The target is a DUF5615 domain-containing protein from Betaproteobacteria, possibly just one domain of it: MKILLDQGLPRTLATLLREIGWDVQHVSERGMSKAQDIAIIALAQKEQRMVVTLDADFHAHLAVSEAIGPSVLRIRMEGQKAEHLAPLIINVLSIAKDEINQGAMITLAKGKVHIKLLPISK

The starting binder is a nanobody (VHH): EVQLVESGGGLVQAGESLRLSCAASGSTSSILLTGWYRQPPGKQREGVAAIFSLGNPHYAESVKGRFAISKANAKNTVYLQMNSLRPEDTAVYYCKVIQESGEYWGQGTQVTVSS

The two are predicted to dock like this:
Amino acid sequence: MKILLDQGLPRTLATLLREIGWDVQHVSERGMSKAQDIAIIALAQKEQRMVVTLDADFHAHLAVSEAIGPSVLRIRMEGQKAEHLAPLIINVLSIAKDEINQGAMITLAKGKVHIKLLPISK
Amino acid sequence: EVQLVESGGGLVQAGESLRLSCAASGSTSSILLTGWYRQPPGKQREGVAAIFSLGNPHYAESVKGRFAISKANAKNTVYLQMNSLRPEDTAVYYCKVIQESGEYWGQGTQVTVSS
């Protein structure tokens, strides 16, 4: 897995996910702590990374552009620590592996995973 | 600071089992992940198994189904049960913990599996 974590996620989450062998970066490690969503999307497209975010705005950006990538995981849970998020992300990404490889918008809410293939509509 | 002591290594025949222990002491309340790594002779160190603070395990593909990682919450100890050992499992096995303050390694324990 190649993953870019946006600024809403803990930096330590990147460290934990790297320990299981994934190529994970946090935007702060790229000097992008204040980057706009569209810049994060552009970097992810260039490097063939999926994006993990808490932010609803990635849906709108992907829908408007009719993009087929990057895949995005939106986590709809606030206040979660890195040690709680890492196992959830690992589980979701292994369940949705094929959809992520095609291009998908994935939403994780408490107890539920929703997957929609890209492109998505407004 | 965290100090790690590995134990349980040794010489065994192929097909036998060993259980490694990693006992942590010091500032252990903030451990986020404990992992087992191994360095085969003449090769780079590689990940074997990890357990998150909430108890979720993760395994390298080469050991999946044969090795089991677990933790004893009250003892600050993480175990690696190694079943159906093969000669290619021969390595020095290292324990590693990750905290927000950094990472800490044990000194390693030798596992040798003879054919």

The site spans two helical stretches of the target, one bearing Thr12, Thr15, Leu16, Glu19 and Ile20, the other Glu83, His84, Ala86, Pro87 and Ile90. The binder meets it with all three CDR loops and with framework Tyr37, which hydrogen-bonds to the target's Glu19. Numbering is sequential along each chain, with no antibody scheme applied. All structures and binding changes here are computed predictions, not observations.

Each variant is built on the best design so far, the incumbent, and compared with it. Mutated residues always belong to the binder, and the partners they touch to the target.

L54H replaces a CDR2 leucine resting against the target's His84. Swapping it in is predicted to leave an about equally good binder, so the incumbent stays. The histidine only grazes Glu83, which suggests that leucine's contact with His84 is replaceable.

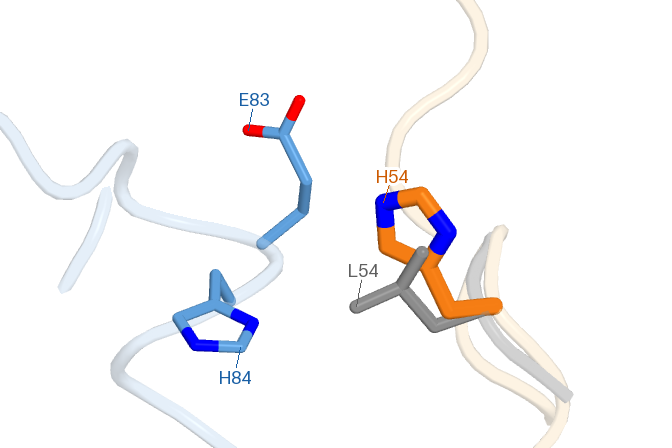
L54H near the target's Glu83 and His84, with the old side chain gray, the new one orange and target residues blue. Each close-up shows one of several predicted models, with close polar atoms joined by dashes; the discussion ignores those that don't recur across predictions.

K96F removes the CDR3 lysine that forms a salt bridge with Glu19. The predicted verdict is destabilizing for binding. The model cannot place the phenylalanine with confidence, but an uncharged ring cannot supply that bridge, a likely cost.

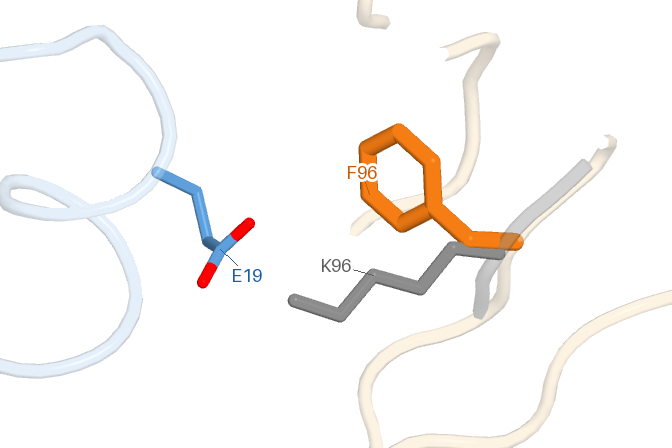
K96F, laid onto the earlier design's pose, with the target's Glu19.

L32A+H58Y changes a CDR1 leucine touching Glu83 and a CDR2 histidine touching Ile20. The modelled complex seems more tightly bound, and this becomes the incumbent. Ala32 reaches both Leu16 and Glu83, Tyr58 covers Ile20 and Ile90, and the binder's Phe52 gains Leu16. A smaller residue may let the surfaces close while a larger ring covers more hydrophobic surface, though their contributions are not separated.

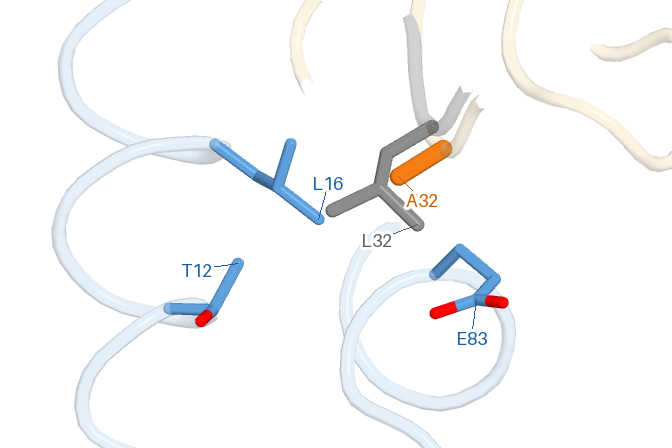
L32A with the target's Thr12, Leu16 and Glu83.

A32S+S53G alters that alanine, lying against Leu16 and Glu83, and a CDR2 serine that skims Glu83. The variant shows reduced predicted binding. Ser32 keeps both contacts and adds a hydrogen bond to Glu83, while Gly53 remains marginal. The bond may not repay putting a hydroxyl beside Leu16, or glycine may loosen the loop.

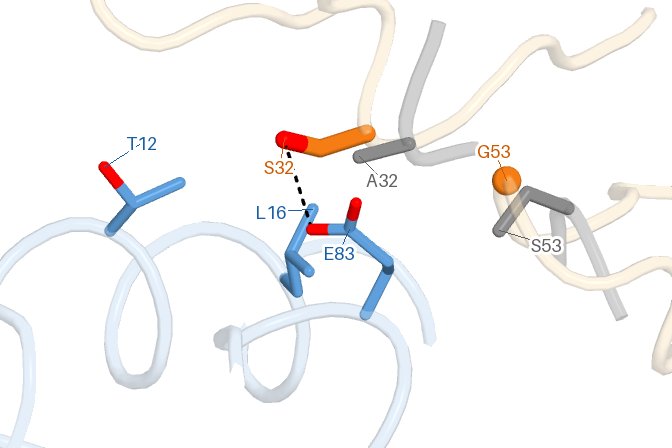
A32S+S53G with the target's Thr12, Leu16 and Glu83.

L54N again replaces the leucine against His84. The swap is expected to leave a weaker binder. Asn54 just brushes Pro87. Histidine also gave up His84, without penalty, so that loss alone does not explain the result.

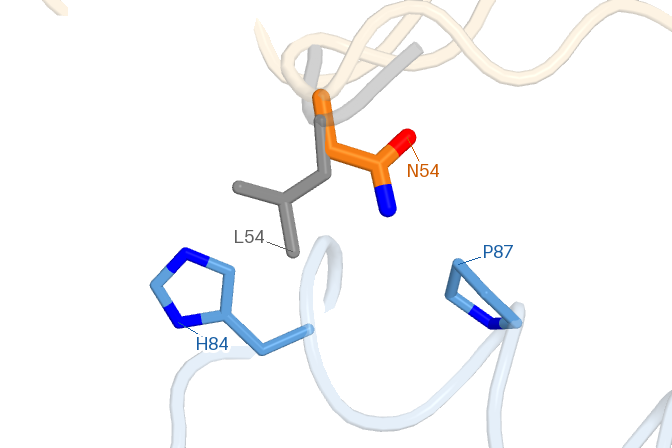
L54N with the target's His84 and Pro87.

L33T+K96H changes the CDR1 leucine now lying across Leu16 and Glu19, along with the lysine bridging to Glu19. The computed verdict is strongly destabilizing. Neither new residue has a reliable position. Threonine offers less hydrocarbon and histidine is mostly uncharged, so both interactions may suffer.

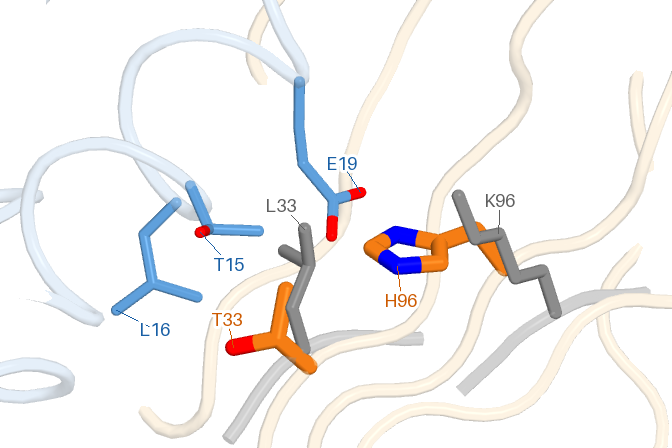
L33T+K96H with the target's Thr15, Leu16 and Glu19.

L33I exchanges the same leucine, on Leu16 and Glu19, for its isomer. The modelled complex seems far more loosely bound, with no dependable placement for Ile33. Since size and hydrophobicity hardly change, shape probably matters: isoleucine branches closer to the backbone.

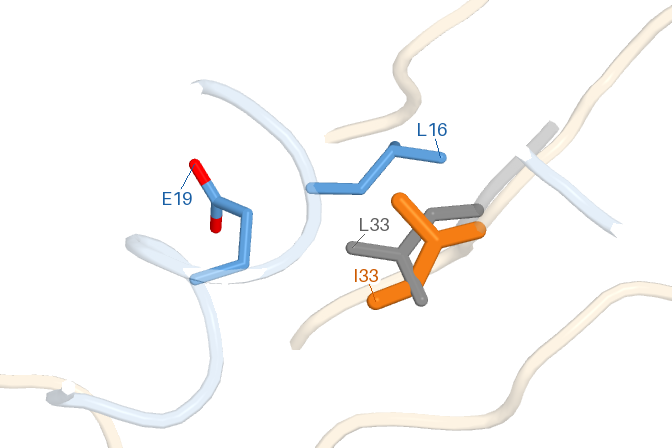
L33I with the target's Leu16 and Glu19.

L33K puts a positive charge where leucine meets Leu16 and Glu19. The variant shows greatly reduced predicted binding. Its placement is uncertain too, and the nearby glutamate apparently cannot make up for losing leucine's fit against Leu16.

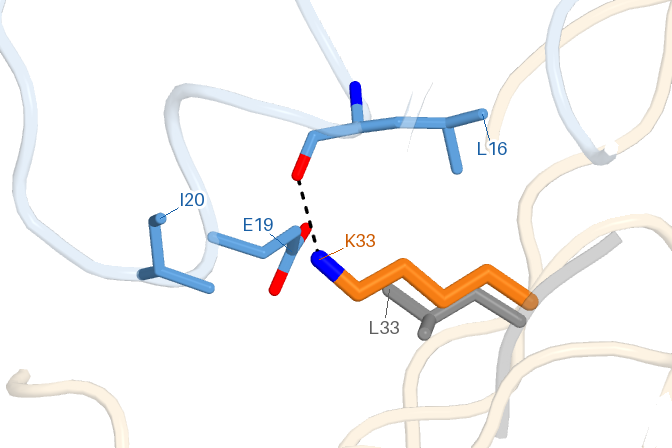
L33K with the target's Leu16, Glu19 and Ile20.

L54T+N56D changes two CDR2 residues, the leucine on His84 and an asparagine on Pro87. Swapping in the pair is predicted to give a stronger binder, the new incumbent. Thr54 and Asp56 keep those same partners, so the contacts neither explain the gain nor assign it to one mutation.

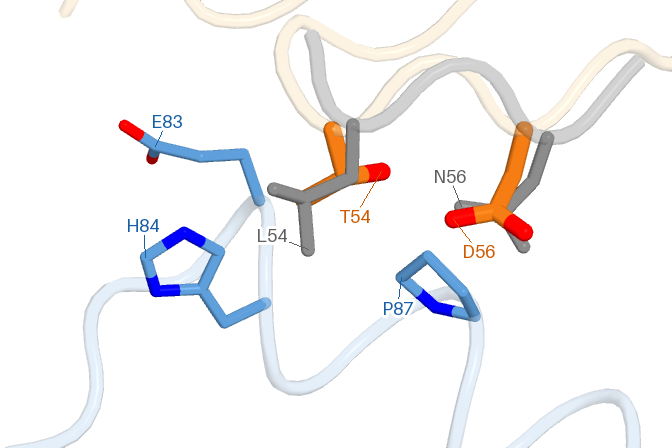
L54T+N56D with the target's Glu83, His84 and Pro87.

A32Y+F52L replaces the alanine on Leu16 and Glu83, and the CDR2 phenylalanine spanning Leu16, Ala86, Pro87 and Ile90. The prediction is destabilizing for binding. Tyr32 adds Thr12, but Leu52 touches only Ile20 and Pro87. Lost hydrophobic coverage, crowding at 32, or both could be responsible.

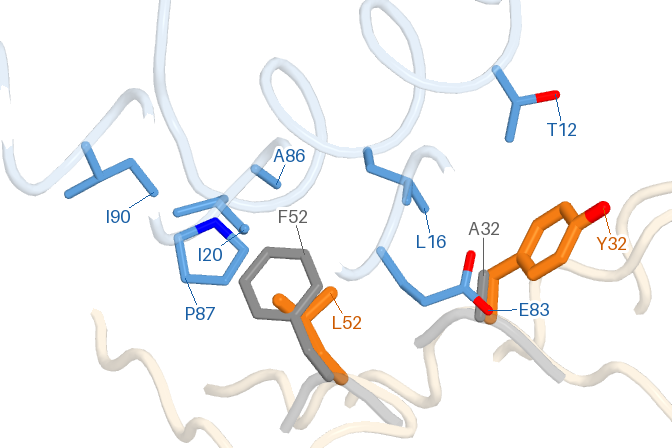
A32Y+F52L with target residues including Thr12, Leu16, Ile20 and Pro87.

D56N+I98P reverts the aspartate on Pro87 and replaces a CDR3 isoleucine covering Thr15, Leu16 and Glu19. The modelled complex seems more loosely bound. Asn56 still meets Pro87, whereas Pro98 retains only Glu19. The lost packing is a plausible cause, although the reversion may contribute.

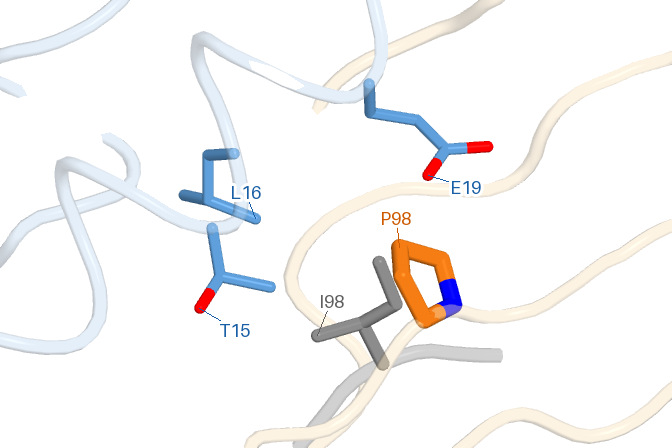
I98P with the target's Thr15, Leu16 and Glu19.

Y58G strips away the ring lying on Ile20 and Ile90. The variant shows sharply reduced predicted binding. The model gives Gly58 no trustworthy position; with no side chain, it presumably leaves both isoleucines uncovered and the loop more flexible.

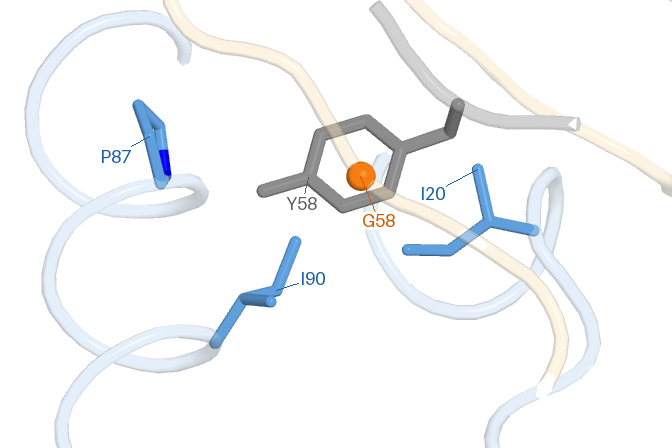
Y58G with the target's Ile20, Pro87 and Ile90.

F52Y+I98R changes the phenylalanine on Leu16, Ala86, Pro87 and Ile90, and the isoleucine on Thr15, Leu16 and Glu19. The swap is expected to leave a weaker binder. Tyr52 keeps its contacts and hydrogen-bonds to Leu16's backbone. Arg98 keeps Thr15 and forms a salt bridge with Glu19, but loses Leu16. New polar bonds may not repay the cost of shedding water and giving up hydrophobic packing.

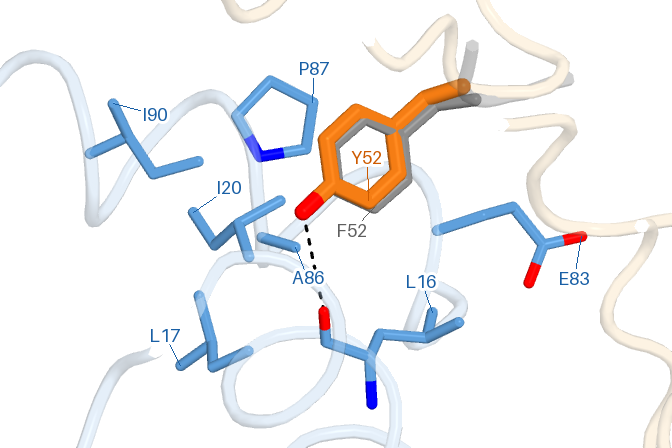
F52Y with target residues including Leu16, Ala86, Pro87 and Ile90.

P57A replaces a CDR2 proline that has no lasting contact with the target. The predicted verdict is stabilizing, and the variant becomes the incumbent. Ala57 makes no steady contact either, but the binder's Phe52 gains Ile20 and Glu83 while releasing Ile90. Removing proline's backbone constraint may let the loop seat that ring differently.

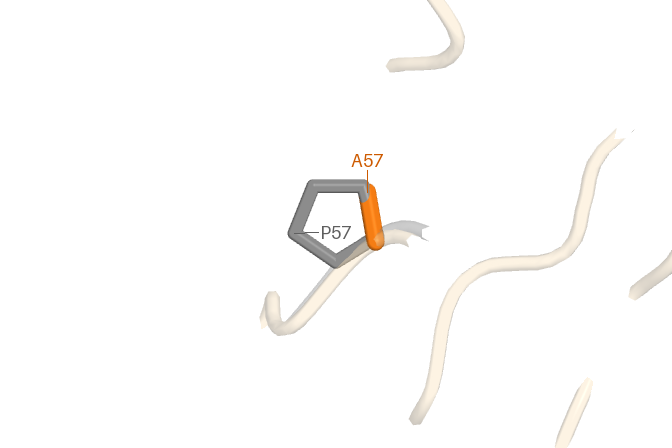
P57A, with no target residue close enough to be drawn.

A32L restores the original leucine where alanine meets Leu16 and Glu83. The modelled complex seems more loosely bound. Leu32 keeps both partners, but the binder shifts around it: Phe52 trades Glu83 for Ile90, Tyr37 loses its packing against Glu19, and Glu100 hydrogen-bonds to Thr12. This single mutation supports alanine here, perhaps because extra bulk displaces its neighbors.

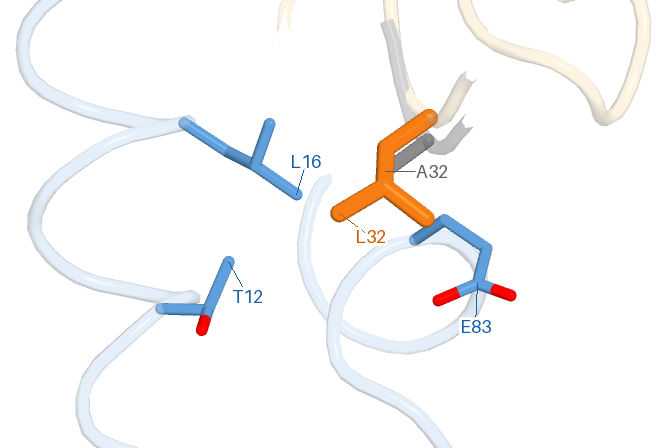
A32L with the target's Thr12, Leu16 and Glu83.

A32S+E100G changes the alanine on Leu16 and Glu83, plus a CDR3 glutamate at the fringe of Thr12. The variant shows reduced predicted binding. Ser32 retains only Leu16, and Gly100 stays peripheral. Again Phe52 trades Glu83 for Ile90 and Tyr37's packing on Glu19 is lost. Serine may be at fault, but both its variants also introduce a glycine.

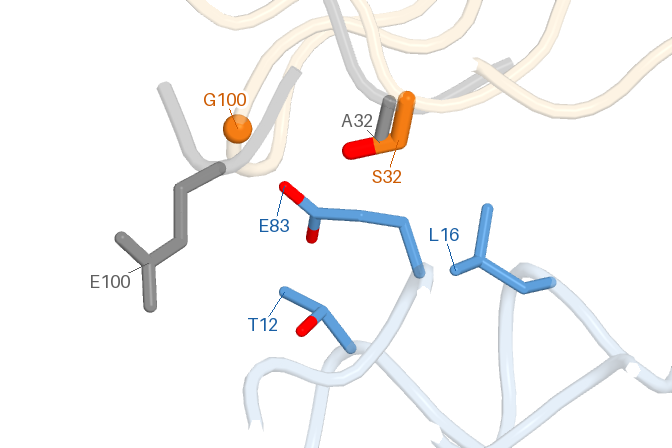
A32S+E100G with the target's Thr12, Leu16 and Glu83.

L33W enlarges the leucine on Leu16 and Glu19. Swapping it in is predicted to leave a weaker binder. Trp33 keeps both contacts and Phe52 regains Ile90, but the binder's Tyr37 and Lys96 no longer nestle against Glu19. The large ring probably disturbs their arrangement.

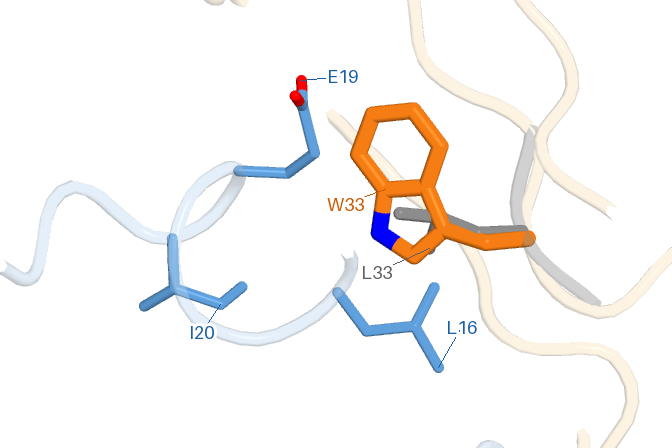
L33W with the target's Leu16, Glu19 and Ile20.

L33S+F52M replaces that leucine, on Leu16 and Glu19, and the phenylalanine covering Leu16, Ile20, Glu83, Ala86 and Pro87. The computed verdict is destabilizing. Ser33 hydrogen-bonds to Glu19, and Met52 touches only Leu16. The binder's Ala50 and Glu103 pick up Glu19 and Thr15 respectively, but Tyr37 and Lys96 lose their packing on Glu19, and the salt bridge breaks. The losses apparently outweigh the additions.

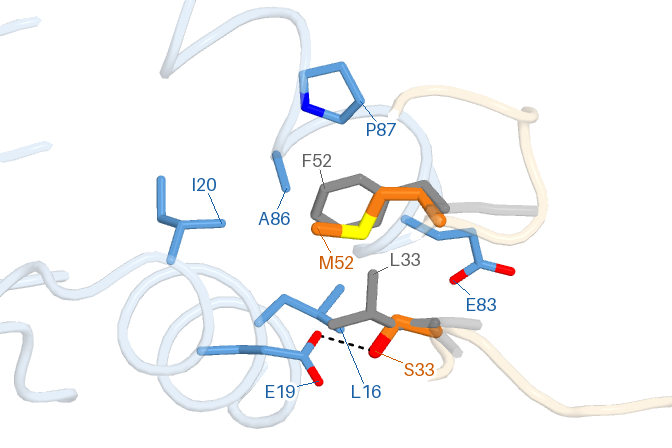
L33S+F52M with target residues including Leu16, Glu19, Ile20 and Pro87.

A32N puts an amide in place of the alanine on Leu16 and Glu83. The modelled complex seems far more loosely bound. Asn32 keeps both partners, and the binder's Glu100 gains a hydrogen bond to Thr12. Added bulk and polarity beside Leu16 may hurt, but the contacts do not explain so large a drop.

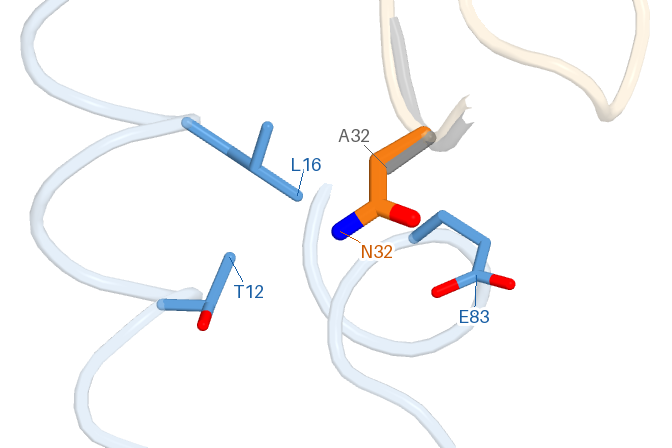
A32N with the target's Thr12, Leu16 and Glu83.

The best design overall carries L32A+L54T+N56D+P57A+H58Y: EVQLVESGGGLVQAGESLRLSCAASGSTSSIALTGWYRQPPGKQREGVAAIFSTGDAYYAESVKGRFAISKANAKNTVYLQMNSLRPEDTAVYYCKVIQESGEYWGQGTQVTVSS

It is predicted to bind far better than the starting nanobody, with moderate confidence in the modelled interface.

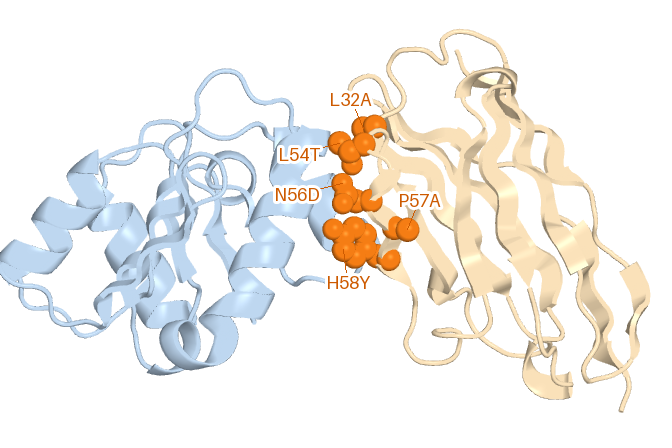
The final complex, with the target pale blue, the binder pale orange and side chains that differ from the start as orange spheres.

For this target, the predictions favor closely fitted hydrophobic cover around Leu16, Ile20, Pro87 and Ile90. On the binder, that means small, nonpolar Ala32, the particular shape of Leu33, aromatic rings at Phe52 and Tyr58, and aliphatic Ile98, although 52 and 98 were changed only in paired mutations. The target's Glu19 is best served by the positive charge of Lys96 and the hydrogen bond from Tyr37. In CDR2, alanine is preferred to proline at 57, and Thr54 and Asp56 are favored as a pair.

The predictions argue against bulk or polarity at 32, any of the tested replacements for Leu33, and losing the lysine at 96 or the ring at 58. They also caution against counting on a new hydrogen bond or salt bridge: several variants gain one and are still predicted to bind more weakly.